# A Nanobody on a Small Strand-and-Helix Domain: Reading an Interface Residue by Residue

The target is a DUF1508 domain-containing protein from Comamonadaceae, and the binder is a nanobody, a single antibody domain that reaches its partner mainly through three loops, CDR1, CDR2 and CDR3. Nothing here has been tested at the bench: the structures are computed, and so is every gain or loss in binding. Residues in both chains are numbered sequentially from the first one shown, not by an antibody scheme.

Target sequence: MSSFEYTRSGGRRLTYQIRVDGRGCFSVLLDGKHLMSGRDRLAAGGRTAGPNKRKVAGAVNQAQREIESLAQMDEA

Starting binder sequence: QVQLQESGGGLVQAGGSLRLSCAASGNTISNYYMGWYRQAPGKEREFVAGIVGSSQYYADSVKGRFTISRDNAKNTVYLQMNSLKPEDTAVYYCAAYDFSLRKFYWGQGTQVTVSS

Predicted complex (target, then binder):
Amino acid sequence: MSSFEYTRSGGRRLTYQIRVDGRGCFSVLLDGKHLMSGRDRLAAGGRTAGPNKRKVAGAVNQAQREIESLAQMDEA
Amino acid sequence: QVQLQESGGGLVQAGGSLRLSCAASGNTISNYYMGWYRQAPGKEREFVAGIVGSSQYYADSVKGRFTISRDNAKNTVYLQMNSLKPEDTAVYYCAAYDFSLRKFYWGQGTQVTVSS
Repeated sequence: MSSFEYTRSGGRRLTYQIRVDGRGCFSVLLDGKHLMSGRDRLAAGGRTAGPNKRKVAGAVNQAQREIESLAQMDEA
Repeated sequence: QVQLQESGGGLVQAGGSLRLSCAASGNTISNYYMGWYRQAPGKEREFVAGIVGSSQYYADSVKGRFTISRDNAKNTVYLQMNSLKPEDTAVYYCAAYDFSLRKFYWGQGTQVTVSS
């Protein structure tokens, strides 16, 4: 399991922790609490094998997109 | 501040359904992250489902069986639980996250027991 910090580009610019595994699953935490889970769409929708680092990168990118989608929260 | 009150828990046979409710007071929930978490005896509290804006998120173990939803007019969040399994047995907690205060608010929990 890999862990990354991501600071939202706008709003209150809070810093989230993104945890990902080699299967392309991610978790997003804020202040130590789990808020969201998901998968890179390619990993979740298919059975296509790929390099683990690509699945991790895809999951990180998807998690970042979900964090940025919080525009209607008091984040904006 | 927001106060949260869960209801709808109980005893149900495997394969059955329950709907949990989380009524909020003290503030509107439309701008909050809202989530359901559960804790089985001897285990850590784990994420079940979350709703923020128009997006819903689920733990892998419940995806396809549980649905989180929100009724802003009633200031209430729901967890529809279908195809229940004995491993879903736990105390279920509603949570709200206030991004401005950086604070979680928790309900008291409601017991769900799934018999085989």

## The site

The nanobody sits across a target surface built from strands, a helix and the loops beside them. Its middle is greasy, with Leu30, Leu35, Met36, Leu70 and Met73. Charged residues surround it: Lys33 on a strand, Asp31 and Asp74 in loops, and Glu66 on the helix.

In the starting design, binder Phe99 in CDR3 reaches into the greasy part, touching target Leu14, Tyr16, Leu30, Leu70, Met73 and Glu75. Binder Phe47, from the framework, lies along target His34 to Ser37, and binder Tyr37 hydrogen-bonds to the backbone of His34. Each mutant below is built on the best design so far and replaces it only if it is predicted to bind better.

## The central strand: Lys33 and Leu35

The first mutant carries Q56T and F104W. Binder Gln56, in CDR2, has no steady contact with the target, while Phe104, in CDR3, rests against target Lys33 and Leu35. Summed up in a word, the pair is predicted to be neutral, and the starting design stays in place. Trp104 keeps both contacts and adds a hydrogen bond to the backbone of Leu30, but binder Arg102 loses its salt bridge with target Asp31. The gain and the loss may roughly cancel.

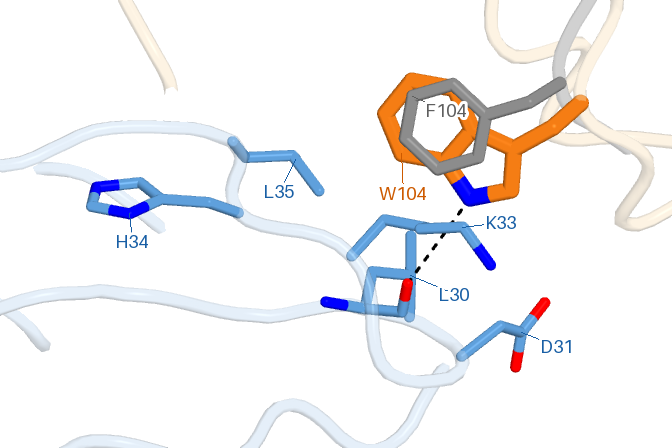
Close-up of F104W near target Leu30, Lys33 and Leu35, with the old side chain in gray, the new one in orange and the target's residues in blue. These views use one predicted model apiece and draw its polar contacts as dashes; some don't hold up in repeat predictions, and the text doesn't count them.

The next mutant combines Y33W with F104I. Binder Tyr33, in CDR1, lies against target Leu35 and hydrogen-bonds to its backbone; Phe104 covers Lys33 and Leu35. With these substitutions, the binder is expected to bind less tightly, so it is set aside. The model finds no dependable placement for either new side chain. Tryptophan is bulkier than tyrosine and may crowd the strand, though the isoleucine could equally be at fault.

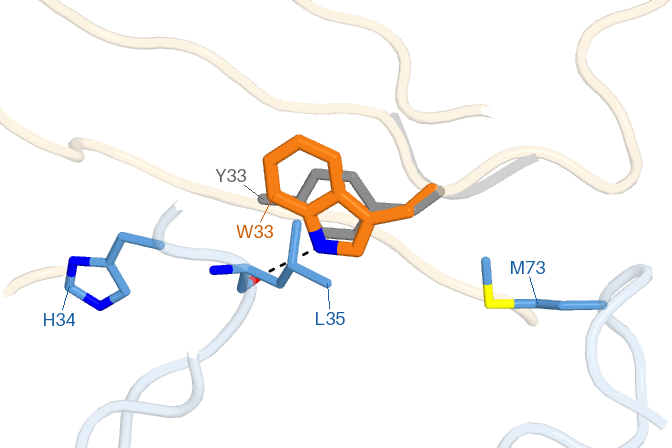
Close-up of Y33W beside target His34, Leu35 and Met73.

Y33K and F104Q alter the same two positions, replacing the aromatic contacts with Leu35 and Lys33 by a charged chain and a polar one. Once they are made, the predicted interaction with the target is undermined, and the best design so far is unchanged. Neither residue has a reliable modelled position. A likely reason is that both replacements are poorly suited to a greasy surface.

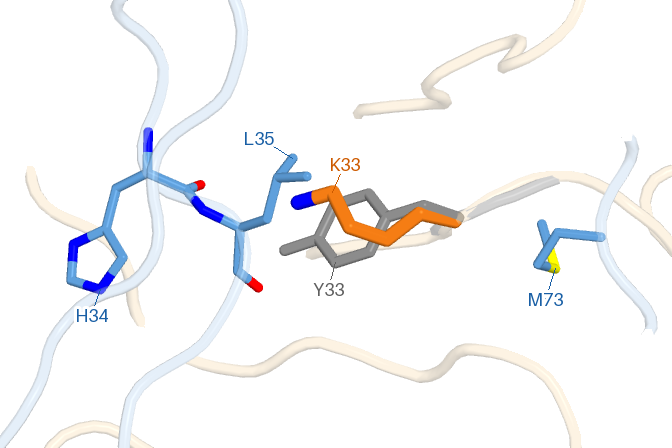
Close-up of Y33K, laid onto the earlier design's pose, near target His34, Leu35 and Met73.

Another mutant joins Y33R to G53V. Tyr33 has the same contacts with Leu35 as before, and binder Gly53, in CDR2, only grazes target Gln72 and Met73. Were the binder to take on both substitutions, the predicted result would be a large loss of binding; the mutant is dropped. The new contacts cannot be read with any certainty. Arginine's charge probably sits badly against Leu35, but added bulk at Gly53 may also matter.

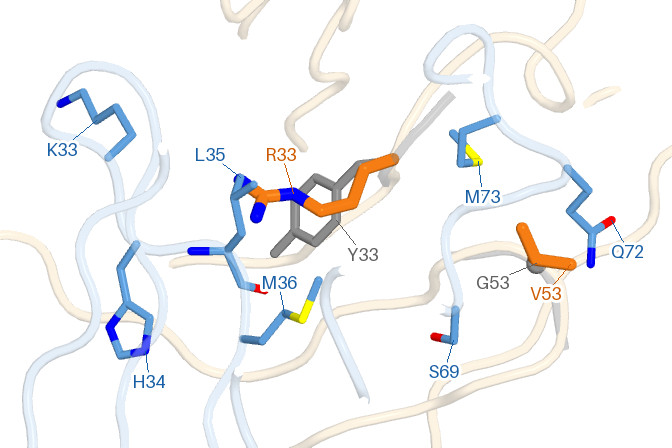
Close-up of Y33R and G53V, laid onto the earlier design's pose, with target Leu35, Gln72 and Met73 among the residues drawn.

## The helix edge: Glu66 and Met73

Here the substitutions are N31R and Y57A. Binder Asn31, in CDR1, lightly touches target Gln72, Met73 and Asp74. Binder Tyr57, in CDR2, does more: it packs on Met36 and Glu66 and hydrogen-bonds to Glu66. With the pair in place, the modelled binder holds the target less firmly and is not carried forward. Its new contacts remain unclear, but alanine has neither the ring nor the hydroxyl of tyrosine, which may account for at least part of the loss.

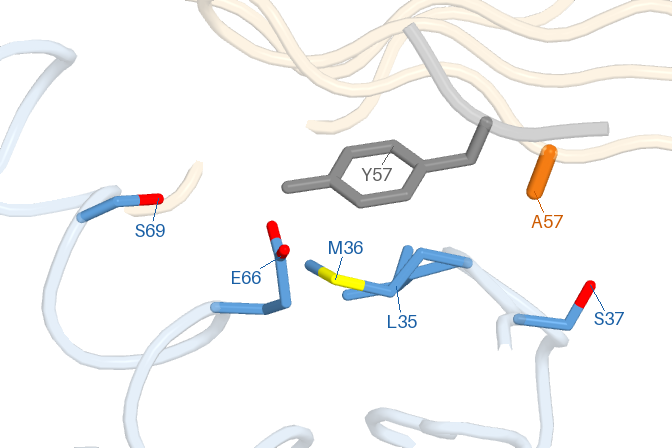
Close-up of Y57A beside target Met36 and Glu66.

Y32W comes together with F104W. Binder Tyr32, in CDR1, just brushes target Met73, and Phe104 again covers Lys33 and Leu35. In a word, the prediction is neutral, and the best design so far remains the starting one. Trp32 makes no steady contact. Trp104 again bonds to the backbone of Leu30 while keeping its packing, and binder Tyr37 now also packs on His34. Against that, Phe99 loses Leu70 and Arg102 loses its salt bridge with Asp31, so gains and losses may again offset each other.

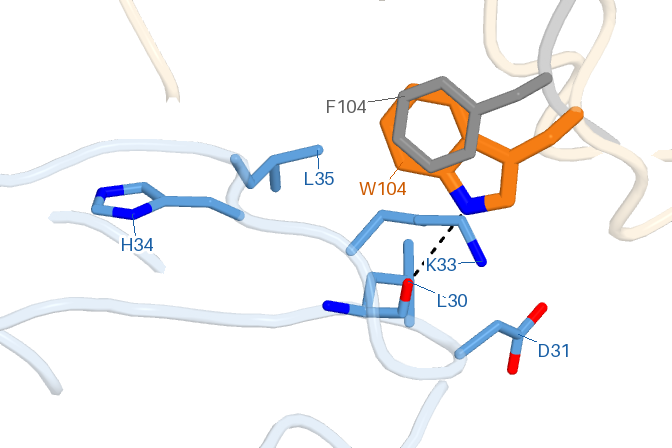
Close-up of F104W, from the mutant that also carries Y32W, near target Leu30, Lys33 and Leu35.

V52Y and Y57F both fall in CDR2. Binder Val52 packs on target Leu70 and Met73, and Tyr57 holds Met36 and Glu66, with its hydrogen bond to Glu66. This mutant is expected to bind less tightly, and it goes no further. The model does not place either new residue convincingly. Phenylalanine lacks the hydroxyl needed for the bond to Glu66, a plausible cause, although the much larger residue at position 52 may contribute.

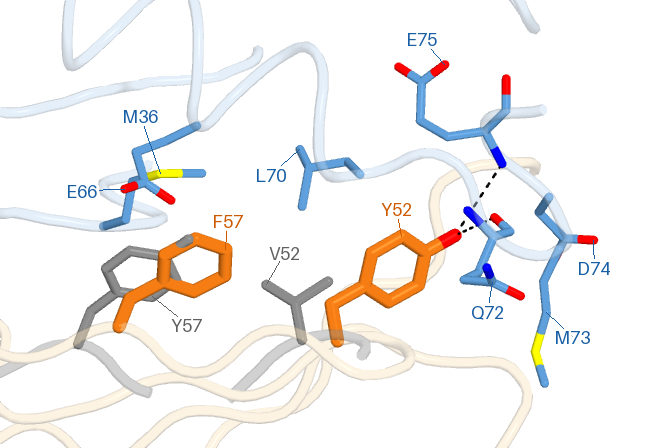
Close-up of V52Y and Y57F, with target Met36, Glu66, Leu70 and Met73 among the residues drawn.

Y57Q is paired with S100L. Tyr57 has the contacts just described, and binder Ser100, in CDR3, lies close to target Arg12 and Asp74 without holding either strongly. Once both substitutions are made, the predicted interaction is severely undermined, and the mutant is discarded. No trustworthy picture of the new contacts emerges. Glutamine can still form hydrogen bonds but has no aromatic ring, so lost packing on Met36 is one possible reason; leucine beside charged residues is another.

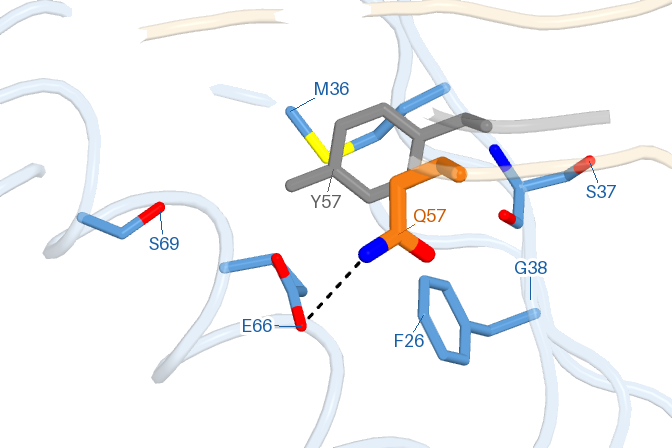
Close-up of Y57Q near target Met36, Glu66 and Ser69.

## The charged rim: Asp74, Lys33 and Glu66

D98R and F104M both change CDR3. Binder Asp98 sits close to target Asp74, two negative charges side by side, while Phe104 packs on Lys33 and Leu35. Were the binder to take on the pair, the predicted result would be an improvement in binding, and this mutant becomes the best design so far. Arg98 only skims Asp74, and Met104 keeps Lys33 but gives up Leu35. Elsewhere, Phe99 picks up Leu35 and a backbone hydrogen bond to Asp74, and the backbones of binder Asn31 and Asp74 also bond. Removing the clash of like charges is a likely benefit, though the pair is not separated.

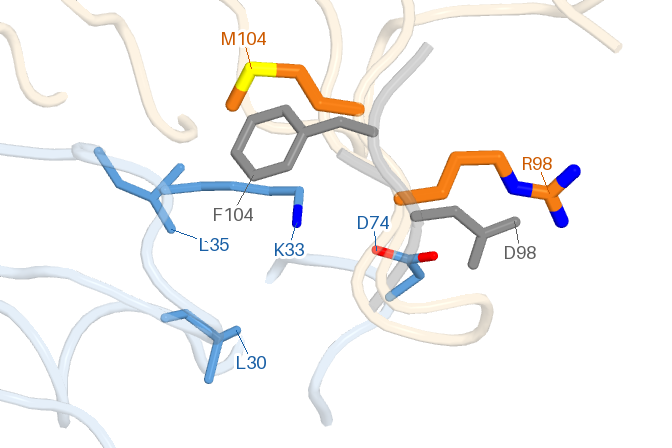
Close-up of F104M and D98R near target Lys33, Leu35 and Asp74.

The following mutant adds S55R and Y97F. Binder Ser55, in CDR2, has no steady contact; Tyr97, in CDR3, packs on target Leu30 and Leu35. With both substitutions, the modelled binder holds the target more firmly, and it becomes the new best design so far. Arg55 forms a salt bridge with Glu66 and both packs on and hydrogen-bonds to Ser69. Phe97 keeps its leucines and adds Lys33, while Arg98 now forms a salt bridge with Asp74. The new opposite-charge pairs probably help, but the share due to Y97F is unknown.

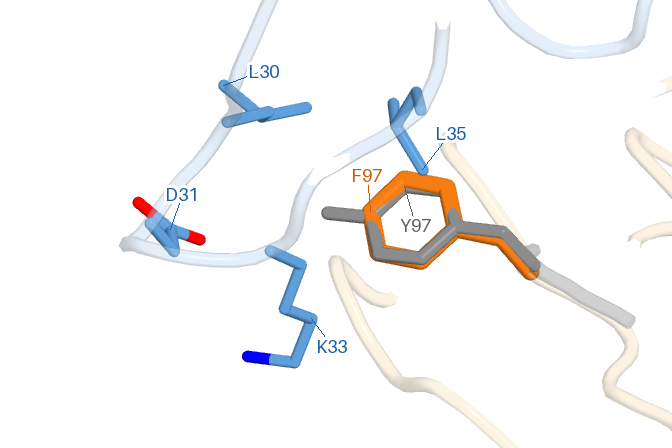
Close-up of Y97F against target Leu30, Lys33 and Leu35.

V52Y returns, now alongside M104E. Val52 packs on target Leu70 and Met73, and Met104 packs on Lys33. In a word, this mutant is predicted to be much worse, and the best design so far stands. Tyr52 keeps both of its contacts, and Glu104 even gains a salt bridge with Lys33. Yet Phe97 loses Leu30 and Leu35, and Phe99 loses Leu14. The lost greasy packing may outweigh the new charge pair.

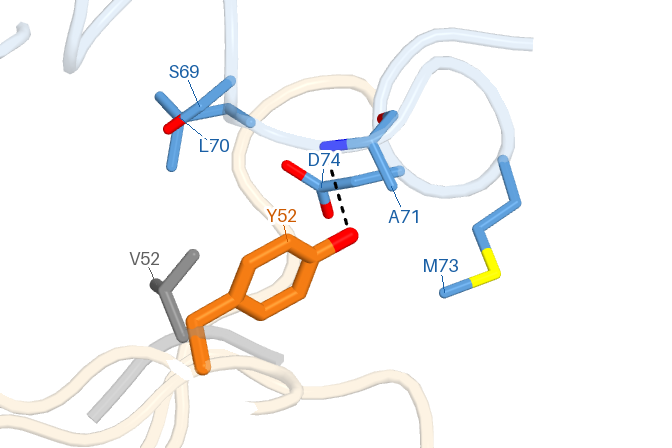
Close-up of V52Y over target Leu70 and Met73.

R55H and Y57F sit together near the helix. Arg55 has its salt bridge with Glu66 and its contacts with Ser69; Tyr57 packs on Met36 and Glu66 and hydrogen-bonds to Glu66. With the two substitutions, the binder is expected to bind less tightly, and neither is kept. His55 retains only its packing on Ser69. Phe57 still covers Met36 and Glu66, without the hydrogen bond. Weaker polar ties to Glu66 are the probable reason.

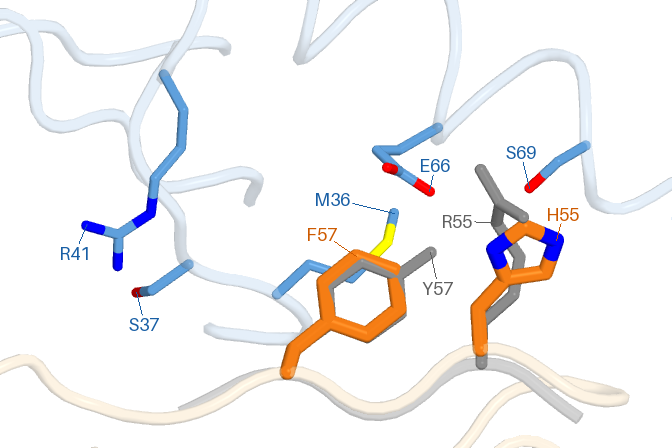
Close-up of Y57F and R55H near target Met36, Glu66 and Ser69.

## The greasy pocket around Phe99

G53N is joined by F99G. Gly53 grazes target Met73, whereas Phe99 reaches Leu14, Tyr16, Leu30, Leu35, Leu70, Met73, Asp74 and Glu75, and its backbone hydrogen-bonds to Asp74. Once these substitutions are made, the predicted interaction is heavily undermined, so the mutant is rejected. Its new contacts cannot be described with confidence. Glycine has no side chain to fill the pocket, which is the likeliest explanation.

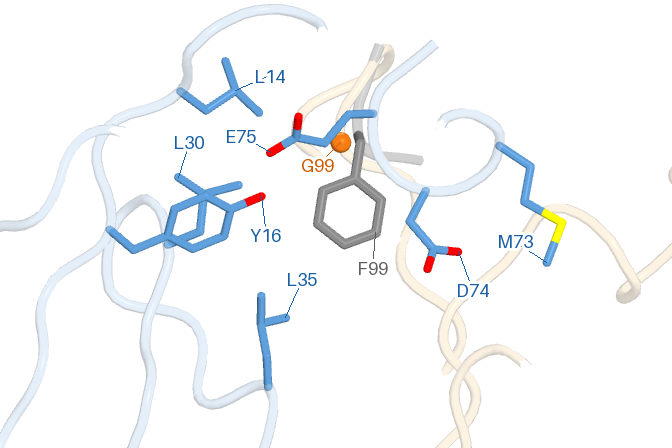
Close-up of F99G, with target Tyr16, Leu30, Leu35 and Met73 among the residues drawn.

Next come Y57F and F97R. Tyr57 packs on Met36 and Glu66 and bonds to Glu66; Phe97 packs on Leu30, Lys33 and Leu35. Were the binder to take on both, the predicted result would be a large loss of binding, and the best design so far is retained. The modelled positions are too uncertain to interpret. Arginine would place a positive charge near Lys33 and between leucines, a poor match, though Y57F may add to the damage.

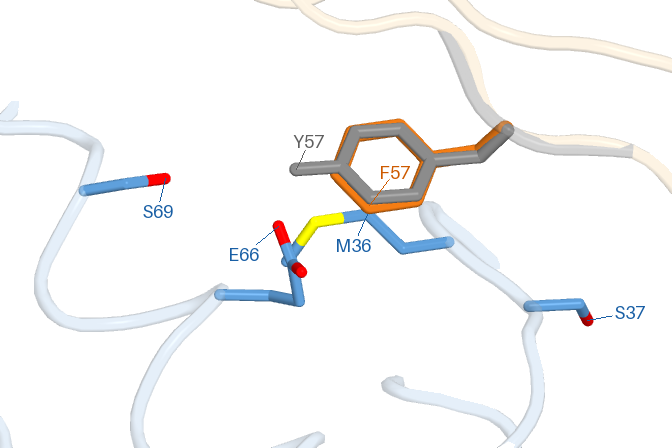
Close-up of Y57F, laid onto the earlier design's pose, beside target Met36, Glu66 and Ser69.

Y33V accompanies F99K. Tyr33 packs on Leu35 and hydrogen-bonds to its backbone, and Phe99 fills the greasy pocket as before. The modelled binder holds the target far less firmly, and neither substitution is carried forward. No settled contacts can be named. Lysine's charge is ill suited to a pocket lined by leucines, which may be the main problem; the effect of Y33V cannot be told apart.

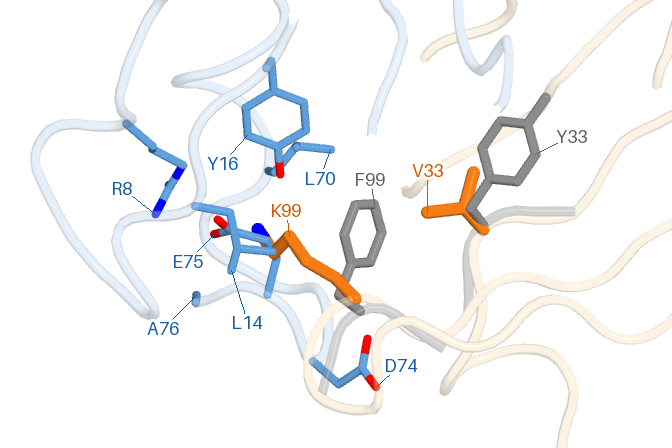
Close-up of F99K and Y33V, laid onto the earlier design's pose, with target Leu14, Tyr16 and Leu70 among the residues drawn.

S30N and F99Y make a milder pair. Binder Ser30, in CDR1, lightly touches Met73, and Phe99 keeps its broad set of contacts. In a word, the mutant is nonetheless predicted to be much worse, and it is not adopted. Asn30 behaves like Ser30. Tyr99 keeps most of its contacts and its backbone bond to Asp74 but loses Leu14 and Met73, while Ser100 loses Arg12. A polar hydroxyl in a greasy pocket may be unwelcome, but these modest changes do not fully explain so large a drop.

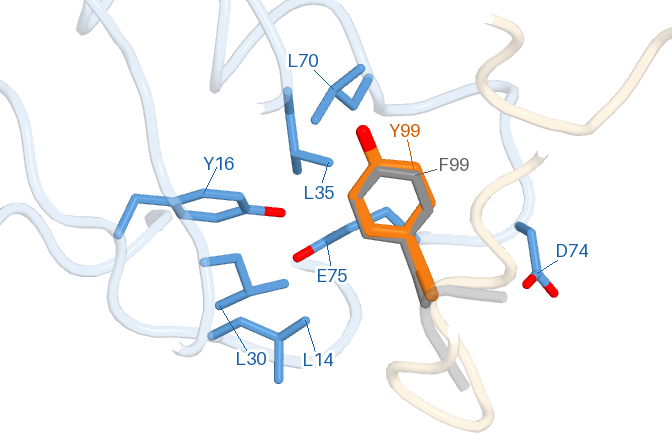
Close-up of F99Y among target Leu14, Tyr16, Leu30, Leu35 and Leu70.

## Around Leu35, Met73 and Asp74

G50I and R98N come as a pair. Binder Gly50, in CDR2, lightly touches target Leu35, and Arg98 forms a salt bridge with Asp74. With both changed, the binder is expected to bind much less tightly, so the best design so far stays. The model gives no firm placement for either residue. Asparagine carries no charge to pair with Asp74, a likely part of the loss, while bulky isoleucine in place of glycine may also disturb the fit.

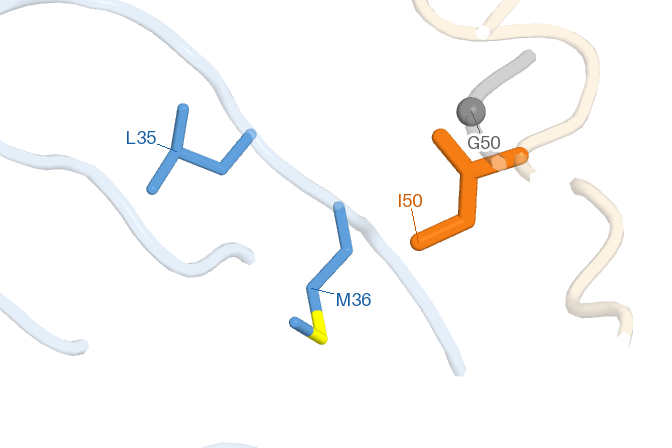
Close-up of G50I near target Leu35 and Met36.

Y33A and V52I are changed together. Tyr33 packs on Leu35 and hydrogen-bonds to its backbone; Val52 packs on Leu70 and Met73. Once both are made, the predicted interaction with the target is strengthened, and this mutant becomes the best design so far. Ala33 merely grazes Met73, and Ile52 keeps both of its contacts. Contacts to Leu14 and Arg12 disappear, but the backbones of binder Tyr58 and target Ser37 now hydrogen-bond, and binder Asp60 packs on Cys25. The smaller residue at position 33 may let this side settle closer, though the pair leaves that unproven.

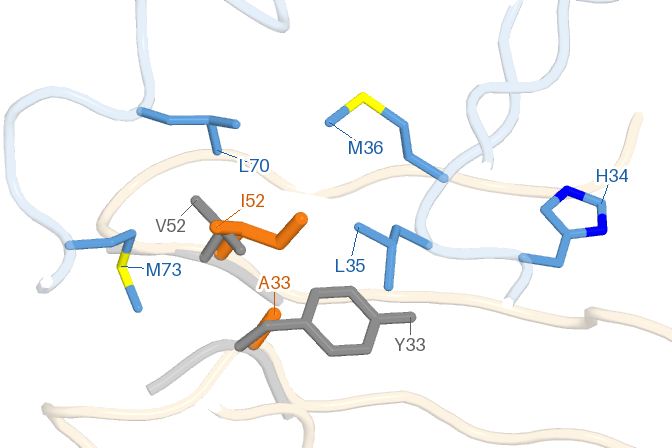
Close-up of V52I and Y33A near target Leu35, Leu70 and Met73.

Y32L and S100W are introduced on this design. Tyr32 barely reaches Met73, while Ser100 hydrogen-bonds to Asp74 through both its backbone and its side chain. Were the binder to take them on, the predicted result would be a loss of binding, and they are left out. Trp100 packs on Arg12 instead of bonding to Asp74. Leu32 skims Met73 and Asp74, the backbones of Asn31 and Asp74 bond, and Arg102 packs on Asp31. These gains seem not to repay the loss of Ser100's polar contacts.

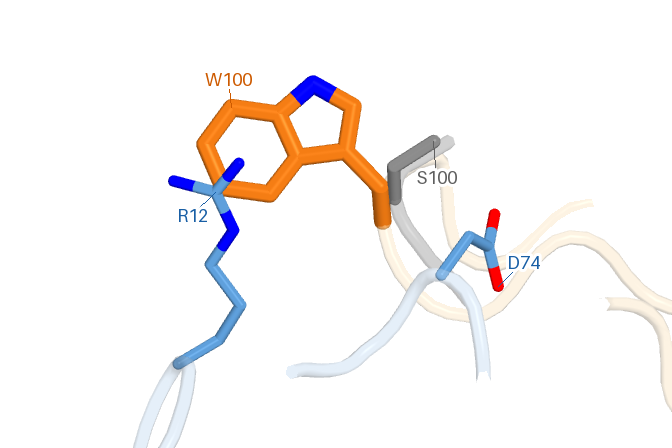
Close-up of S100W between target Arg12 and Asp74.

## The final design

The best design overall is the mutant that added Y33A and V52I. Relative to the start, it also carries S55R, Y97F, D98R and F104M, and it is predicted to bind far more tightly, although the model is only moderately sure of the interface.

Final binder sequence: QVQLQESGGGLVQAGGSLRLSCAASGNTISNYAMGWYRQAPGKEREFVAGIIGSRQYYADSVKGRFTISRDNAKNTVYLQMNSLKPEDTAVYYCAAFRFSLRKMYWGQGTQVTVSS

In this model, Arg55, Arg98 and Arg102 form salt bridges with target Glu66, Asp74 and Asp31, respectively, and binder Asp60 does the same with target Arg23 and Arg39. Phe99 fills the greasy pocket, with Phe97 and Ile52 packing nearby.

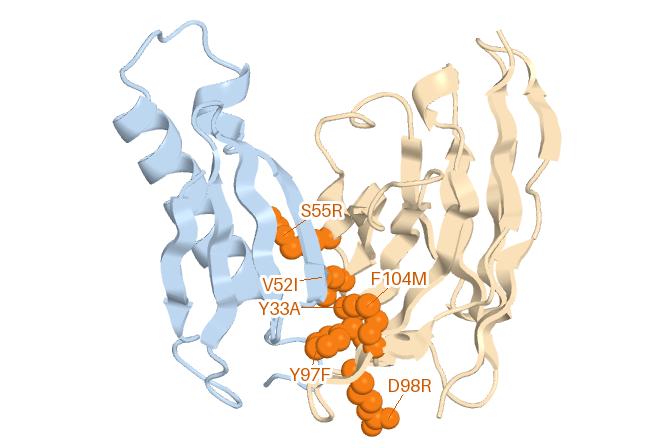
The whole final complex, with the target in pale blue, the binder in pale orange and the side chains that differ from the start shown as orange spheres.

## What this target wants from a binder

The predictions favor a greasy core ringed by matched charges. Position 99 carries much of that core and favors phenylalanine: glycine, lysine and even tyrosine all accompany large predicted losses. Position 97 also suits phenylalanine, and arginine there coincides with a large loss. At position 52, a compact greasy residue such as valine or isoleucine looks safer than tyrosine, which appears in two weaker mutants.

Around the core, the predictions favor positive charge facing the target's acids: arginine at 98 for Asp74 and at 55 for Glu66. Tyr57 deserves to be kept, since alanine, glutamine and phenylalanine all appear in weaker mutants. Ser100 is best left small and polar beside Asp74.

Position 104 is more forgiving: tryptophan is neutral and methionine belongs to an improved pair, but glutamate does poorly despite its salt bridge with Lys33. At position 33, alanine is part of the final design, while tryptophan, lysine and arginine all coincide with losses, so bulk or charge there looks risky. Glycines 50 and 53 are also best left alone.

Most of these lessons come from paired substitutions, so they are guides to what the model prefers, not proof of what each residue does alone.